# Building a nanobody against a nucleotidyltransferase domain

An aspartate sits on a helix crowded with lysines and arginines: one negative charge in a mostly positive neighborhood. It is the most distinctive feature of this site on a nucleotidyltransferase domain-containing protein from Lachnospiraceae. The binder is a nanobody, a single antibody domain that reaches its target mainly through three loops, CDR1 to CDR3. Nothing here is measured: a model computes both the structures and the verdicts on binding.

Target sequence: MTAQVSKIVENDFRKRLERVLYLIESYGIRYSEIGVFGSYARNDYVAASDIDLCIITDYRPGLKVSGSLREDAEELNVDIVWITPDSFQNSDSRFMTNIRKDYRRVA

Starting nanobody: QVQLQESGGGLVQAGGSLRLSCAVSGITFSRYNFYWYRQAPGKQRELVAIILKGGITSYADSAKGRFTISRDNTKNTVYLQMDNLKPEDTAVYYCNASRKDLSYWGQGTQVTVSS

Modelled complex:
Amino acid sequence: MTAQVSKIVENDFRKRLERVLYLIESYGIRYSEIGVFGSYARNDYVAASDIDLCIITDYRPGLKVSGSLREDAEELNVDIVWITPDSFQNSDSRFMTNIRKDYRRVA
Amino acid sequence: QVQLQESGGGLVQAGGSLRLSCAVSGITFSRYNFYWYRQAPGKQRELVAIILKGGITSYADSAKGRFTISRDNTKNTVYLQMDNLKPEDTAVYYCNASRKDLSYWGQGTQVTVSS
């Protein structure tokens, strides 16, 4: 991948991330932290990739708010995962272990 | 049957302008992201511009400030407005529609910029 292709894709993904973080704040969502995982976090993504984003919180909003956020995030090709702080710290599941392996905090 | 048909290429002098069109059929246009790529002789194909289904746009450094990508959902058409063209913009330009695992390409339109 050339430096120009990487820069345009990197800029595109940064815009998606900035926008979804703005939406999370605008919905009034309480969280301990927000991070990314998967290909974006490993820096091995391509233009067609999604951003995998986890919201670490004990205060998951109700279906109306979480559903609205999911719909908005889908417009940005962002996949949202809700994780409790306890699960993030303590779960031995393969799913959680894989998230922690790649995890990078963004808020 | 999915079709992406590019048009609007041609020969133009440096400093000139062209507008490329990508007419799309056979898919639900509003659900796809669109990309303009170009490939010059002897070079690798490169991504020039992106427009997401939500309207966010991004550009390669070589195109920023000179090229504008847009979409018209009523005409199922994606555009690339190219201003202040330079000889190094000479290439075949390709439209791509992508959604999840689905990707469709046009056959390309030639842009030639003379000095």

Residues are numbered sequentially along each chain, not by an antibody scheme. The aspartate is the target's Asp12. Its helix also carries Lys7, Ile8, Lys15, Arg16 and Arg19. Nearby lie a small loop, Ala47 to Asp50, and an acidic pair, Glu74 and Glu75, followed by Leu76 and Asn77. In the starting design, CDR2 does most of the work. Ile50 rests against Ile8 and Asp12, Leu52 against Arg16, and Ile56 against Lys15 and Leu76, while framework residue Asp61 forms a salt bridge with Lys7.

Each design below changes the incumbent, the best design so far.

## Ser98Ala with Lys100Glu

Both substitutions fall in CDR3. In the starting design, neither Ser98 nor Lys100 has a steady contact with the target.

The pair is a better predicted binder and becomes the incumbent. Ala98 and Glu100 now graze the target's Ala48, and in CDR2 the backbone of Gly54 hydrogen-bonds to the backbone of Glu75. These light contacts don't fully explain the gain, nor show which substitution matters.

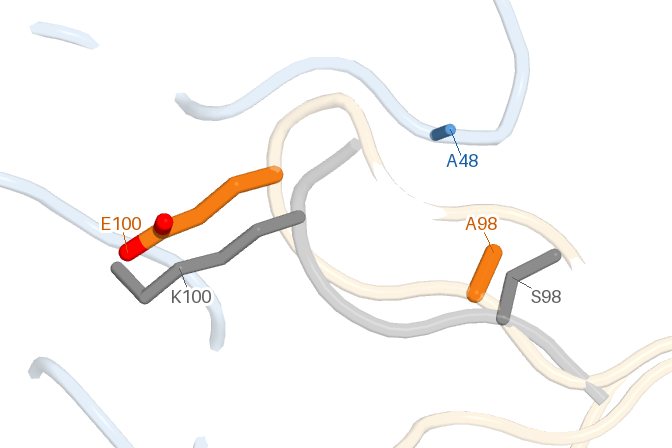
Ser98Ala and Lys100Glu near the target's Ala48, with the old side chains gray, the new ones orange and the target blue. Dashes in these pictures mark polar contacts in a single prediction; the description keeps to bonds found in a majority of the models.

## Asn33Val with Glu100Arg

Asn33, in CDR1, hydrogen-bonds to the target's Asn77. Glu100, in CDR3, only skims Ala48. This design makes the first residue hydrophobic and reverses the charge of the second.

It is a far poorer predicted binder, and the incumbent stays. The model settles on no reliable pose, so there are no new contacts to read. Valine's side chain cannot hydrogen-bond to Asn77, which may contribute, but the two changes can't be separated.

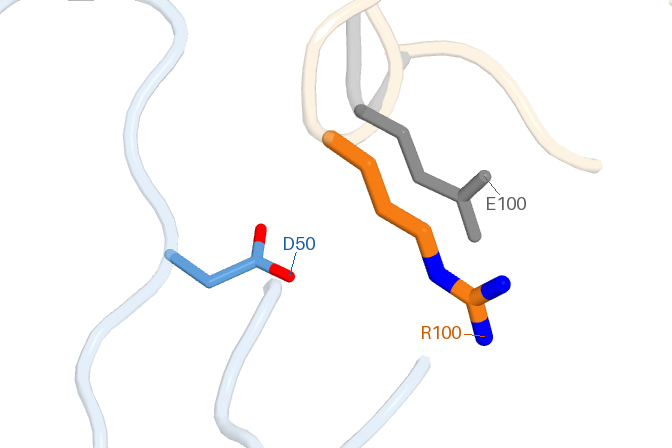
Glu100Arg beside the target's Asp50.

## Tyr35Gln

Tyr35, in CDR1, lies against the target's Ala47, and its side chain hydrogen-bonds to that residue's backbone. Glutamine is still polar but has no ring.

The substitution is predicted to be severely harmful, so the incumbent is kept. The modelled complex is too uncertain to show what Gln35 touches. Losing the aromatic surface is a likely reason, since glutamine could still hydrogen-bond.

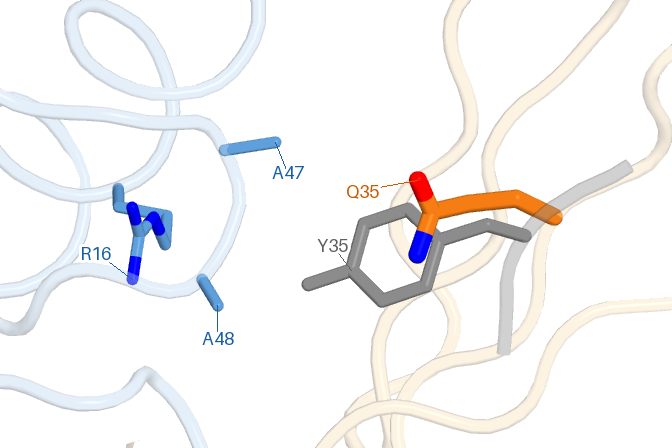
Tyr35Gln with the target's Arg16, Ala47 and Ala48.

## Tyr35Arg

The same tyrosine, with the same hold on Ala47, now gives way to a long, positively charged side chain.

This too is expected to hurt badly, and the incumbent remains. Again no trustworthy pose emerges. Arginine lacks the ring as well, and it brings a positive charge near the target's Arg16, which probably doesn't help.

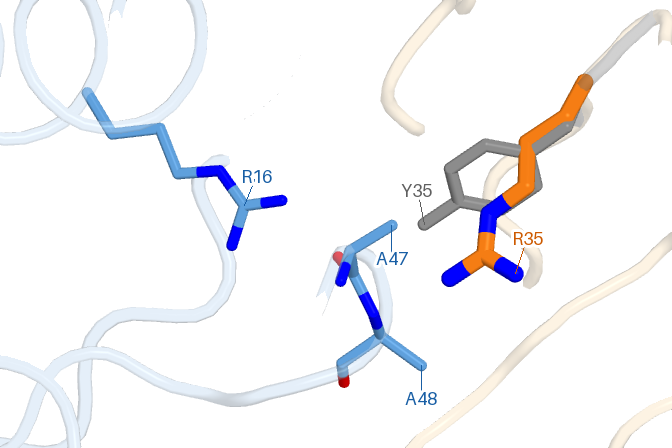
Tyr35Arg, laid onto the earlier design's pose, with the target's Arg16, Ala47 and Ala48.

## Ile50Leu

Ile50, in CDR2, sits against the target's Ile8 and Asp12. Leucine has the same number of atoms and is just as greasy; only the branching differs.

Even so, the design is a far poorer predicted binder and is not carried forward. With no dependable pose, the contacts can't explain it. A tight fit that is sensitive to side-chain shape is one possibility.

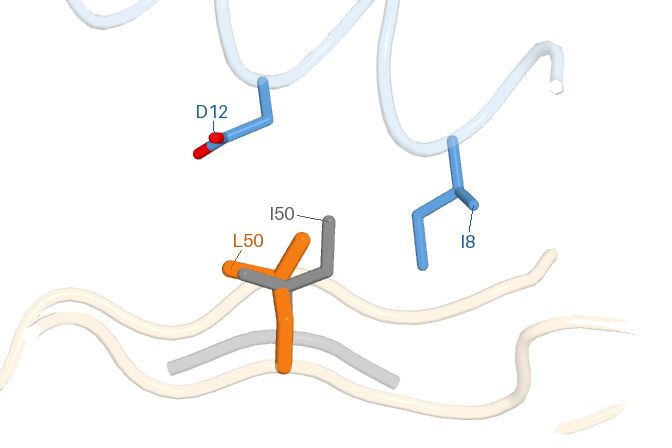
Ile50Leu against the target's Ile8 and Asp12.

## Lys53Leu with Tyr59Glu

Both residues are in CDR2. The side chain of Lys53 hydrogen-bonds to the backbone of the target's Glu74 and lies along Glu74 and Glu75. Tyr59 just brushes Ile8.

Together the substitutions are predicted to be harmful, though the complex still forms in the model; the incumbent holds. Leu53 keeps only its contact with Glu75, Glu59 brushes Ile8 much as the tyrosine did, and neighboring Ser58 loses its contact with Asp12. Leucine has no positive charge to offer two glutamates, a plausible part of the cost, though the pair leaves this unproven.

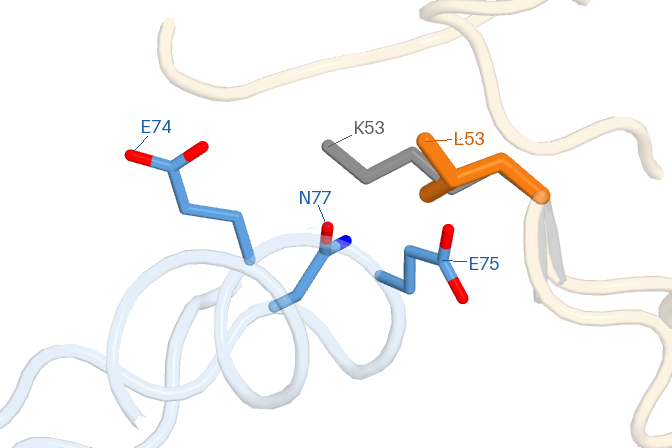
Lys53Leu near the target's Glu74, Glu75 and Asn77.

## Asn33Gln with Ile50Tyr

Asn33 holds its hydrogen bond to the target's Asn77, and Ile50 its place against Ile8 and Asp12. One substitution lengthens a polar side chain; the other swaps a compact hydrophobic one for a large aromatic.

The combination is a far poorer predicted binder, leaving the incumbent in place. No pose is firm enough to interpret. Tyrosine may simply be too bulky for the space isoleucine fills, but glutamine could share the blame.

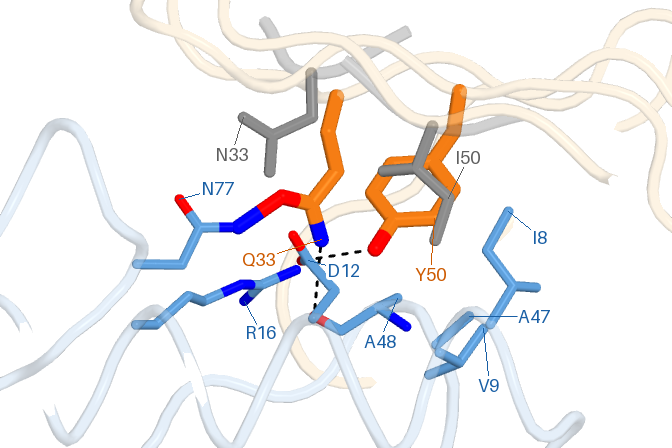
Asn33Gln and Ile50Tyr among target residues including Ile8, Asp12 and Asn77.

## Leu52Arg

Leu52, in CDR2, rests against the target's Arg16. Arginine puts a positive charge next to another one, but also within reach of Asp12.

The substitution is predicted to be helpful, and this design becomes the incumbent. Arg52 forms a salt bridge with Asp12, hydrogen-bonds to the backbone of Ala47, and still lies along Arg16. Nearby, Ile56 now meets Arg16 and Ser58 hydrogen-bonds to Asp12, while Lys53 loses its contact with Glu75. The attraction to Asp12 probably outweighs the repulsion from Arg16.

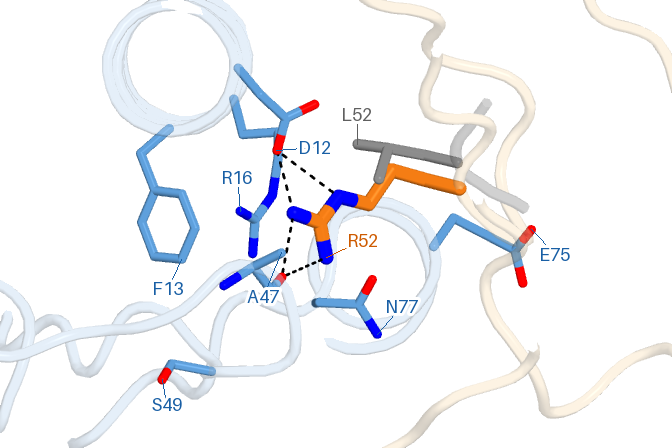
Leu52Arg among target residues including Asp12, Arg16 and Ala47.

## Ile50Thr with Thr57Phe

Ile50 still covers the target's Ile8 and Asp12. Thr57, also in CDR2, hydrogen-bonds to Lys15 through its backbone. The first position becomes smaller and more polar, the second large and aromatic.

This pair is expected to hurt a great deal, and the incumbent stands. The model gives no confident view of the new interface. Threonine offers Ile8 less hydrophobic surface, but phenylalanine may be just as much to blame.

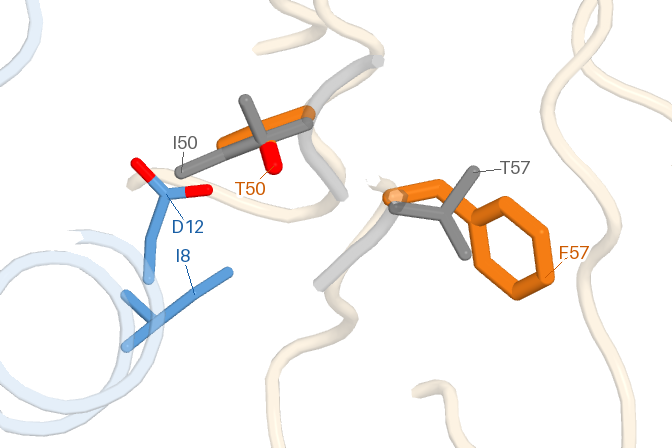
Ile50Thr and Thr57Phe, drawn with the target's Ile8 and Asp12.

## Ser58Thr

Ser58, in CDR2, touches the target's Asp12 and hydrogen-bonds to it. Threonine keeps the hydroxyl and adds a methyl group.

The substitution is predicted to be neutral, so the incumbent is unchanged. Thr58 rests against Ile8, Asn11 and Asp12, but the hydrogen bond no longer appears. Broader contact may make up for its loss.

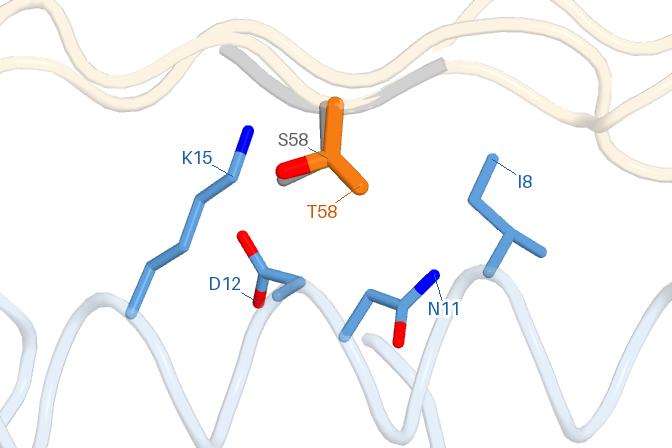
Ser58Thr with the target's Ile8, Asn11, Asp12 and Lys15.

## Ile50Arg

Here Ile50, with its contacts to the target's Ile8 and Asp12, is replaced by arginine. Asp12 could in principle attract the new charge.

The design is a far poorer predicted binder, and the incumbent survives. No believable pose comes with it. A long, charged side chain is a poor match for Ile8, and Arg52 already pairs with Asp12.

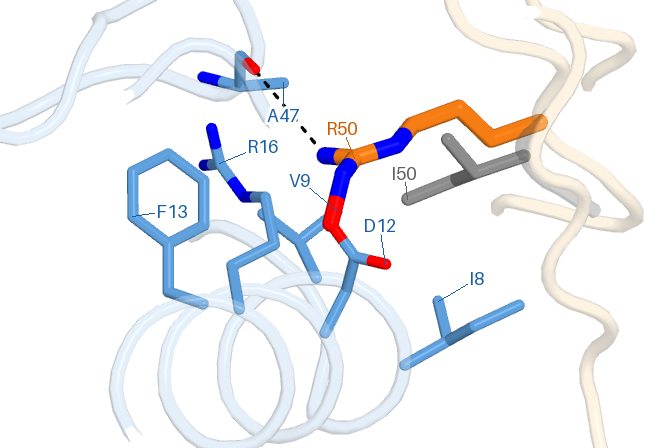
Ile50Arg among target residues including Ile8, Asp12 and Arg16.

## Arg52Trp

Arg52 holds the salt bridge to the target's Asp12, the hydrogen bond to Ala47's backbone and the contact with Arg16. Tryptophan offers a broad aromatic surface instead.

It is predicted to be strongly harmful, and the incumbent keeps its arginine. The new pose is too uncertain to read. Tryptophan has no charge with which to answer Asp12, the likeliest loss.

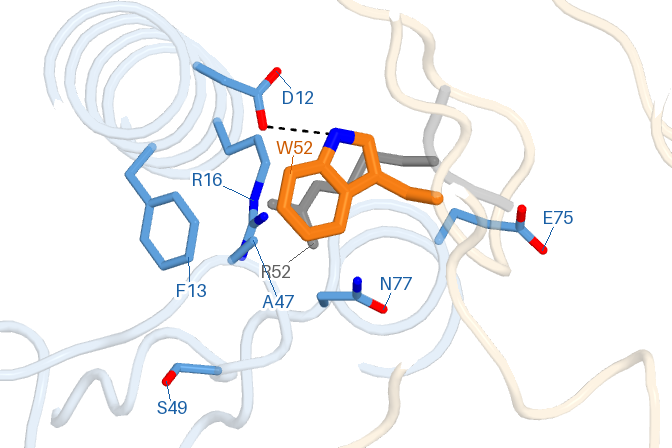
Arg52Trp among target residues including Asp12, Arg16 and Ala47.

## Tyr35Phe

In the current incumbent, Tyr35 still lies against the target's Ala47 but no longer hydrogen-bonds to it. Phenylalanine keeps the ring and drops the hydroxyl.

The design is a better predicted binder and becomes the incumbent. Phe35 reaches both Ala47 and Ala48, and Lys53 regains its contact with Glu75. A purely hydrophobic ring probably suits the two alanines, now that the hydroxyl has no bond to lose.

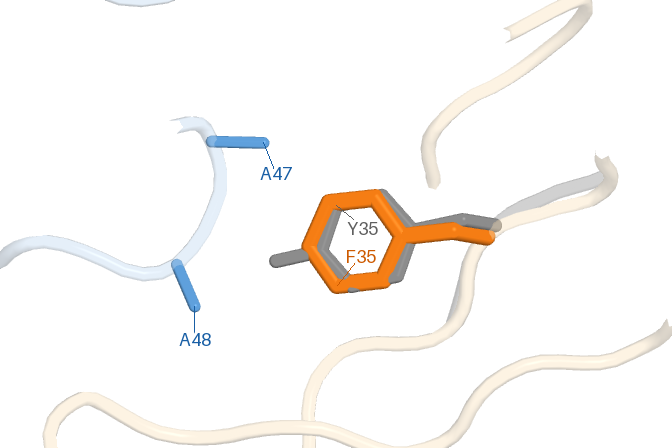
Tyr35Phe against the target's Ala47 and Ala48.

## Ser58Gly with Arg99Ile

Ser58 now hydrogen-bonds to both Asp12 and Lys15 of the target. Arg99, in CDR3, only skims Ala48. Glycine removes one side chain, and isoleucine removes the other's charge.

This design is a poorer predicted binder, and the incumbent remains. Gly58 merely grazes Ile8 and Lys15, Ile99 has no steady contact, and Phe35 loses its hold on Ala48. The missing serine hydrogen bonds are a reasonable suspect, though not an isolated one.

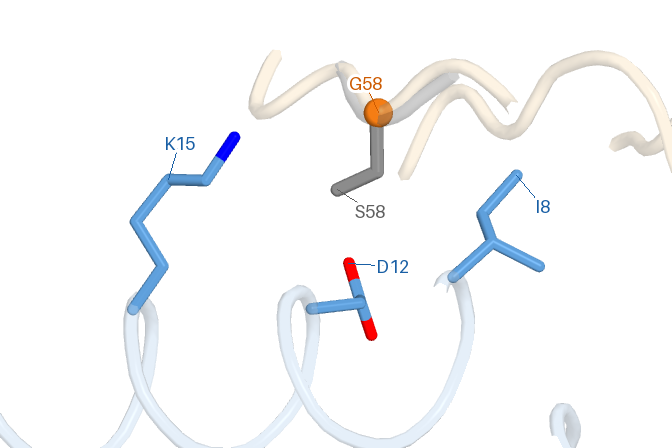
Ser58Gly with the target's Ile8, Asp12 and Lys15.

## Ile50Val with Ile56Met

Ile50 meets the target's Ile8 and Asp12; Ile56, also in CDR2, meets Arg19 and Leu76. Valine is slightly shorter, methionine longer and more flexible.

Together they are predicted to be harmless but no improvement, so the incumbent stays. Val50 only skims Asp12, while Met56 spreads over Lys15, Arg16, Arg19 and Leu76. Glu100 also hydrogen-bonds to the backbone of Asp50. The gains may offset what valine gives up.

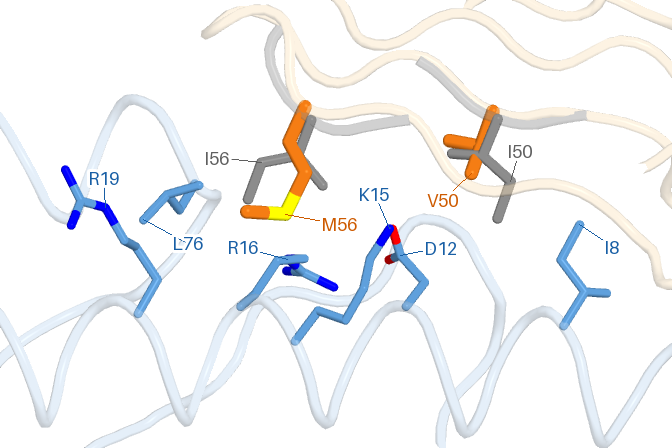
Ile50Val and Ile56Met among target residues including Ile8, Asp12, Arg19 and Leu76.

## Ile50Val with Ser58Trp

Valine returns at position 50, this time with tryptophan replacing Ser58 and its hydrogen bonds to the target's Asp12 and Lys15.

The pair is expected to hurt severely, and the incumbent is retained. No pose can be relied on. Tryptophan's bulk is the likelier problem, since valine is tolerated alongside Met56, but Met56 may have been compensating.

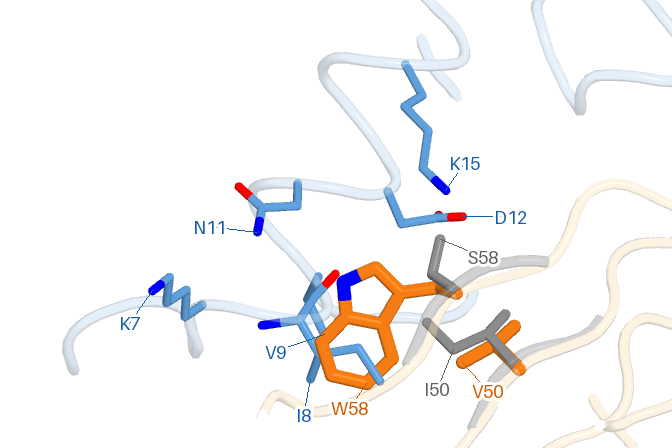
Ile50Val and Ser58Trp, laid onto the earlier design's pose, among target residues including Ile8, Asp12 and Lys15.

## Gly54His with Glu100Phe

Gly54, in CDR2, pairs backbone to backbone with the target's Glu75. Glu100 rests against Asp50, with the like charges of Asp50 and Asp79 close by. Histidine adds a side chain where there was none; phenylalanine removes a negative charge.

The design is a far poorer predicted binder and is not adopted. The model finds no solid pose. Histidine's added bulk may disturb the contact with Glu75, but either change could be responsible.

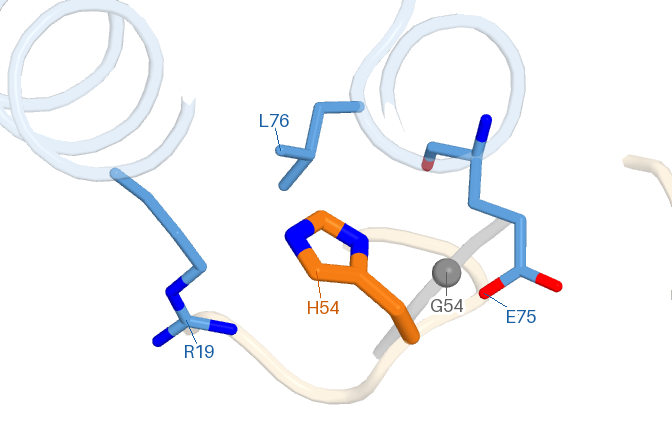
Gly54His with the target's Arg19, Glu75 and Leu76.

## The final design

The best design overall is the one that arrives with Tyr35Phe. It carries Ser98Ala, Lys100Glu, Leu52Arg and Tyr35Phe, and is predicted to bind far better than the starting nanobody, with a confidently modelled interface.

Final nanobody: QVQLQESGGGLVQAGGSLRLSCAVSGITFSRYNFFWYRQAPGKQRELVAIIRKGGITSYADSAKGRFTISRDNTKNTVYLQMDNLKPEDTAVYYCNAAREDLSYWGQGTQVTVSS

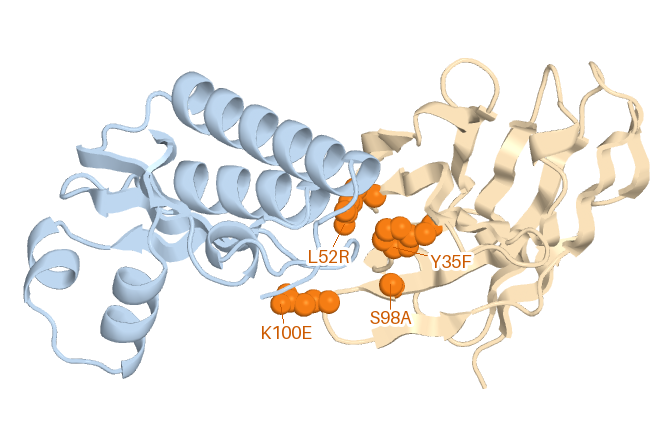
The whole final complex, with the target pale blue, the nanobody pale orange and the side chains that differ from the start shown as orange spheres.

## What this target wants from a binder

The predictions favor a CDR2 that meets the helix with mixed chemistry. Position 52 wants a positive charge to pair with the target's Asp12: arginine beats leucine, and tryptophan fails. Position 50 wants isoleucine beside Ile8. Leucine and arginine each fail alone, tyrosine and threonine fail in pairs, and valine holds up only alongside Met56.

Position 35 wants an aromatic ring against Ala47 and Ala48. Phenylalanine is favored over tyrosine once Arg52 is in place, while glutamine and arginine fare badly. Position 58 suits a small hydroxyl side chain, serine or threonine; glycine and tryptophan look unfavorable, though both were tested in pairs.

Other lessons are more tentative. Lysine at 53 suits the acidic stretch at Glu74 and Glu75, asparagine at 33 suits Asn77, and glycine at 54 suits the backbone of Glu75, but their replacements always came with a second change. Position 56 accepts isoleucine or methionine. Glu100 belongs to the favored design despite its acidic neighbors, and the contacts don't say why. Leu47 against Ile8 and Asp61 with Lys7 are never varied, so keeping them is the cautious choice.

Above all, the predictions advise against giving up the charge that answers Asp12, the ring at 35 or the close fit at 50.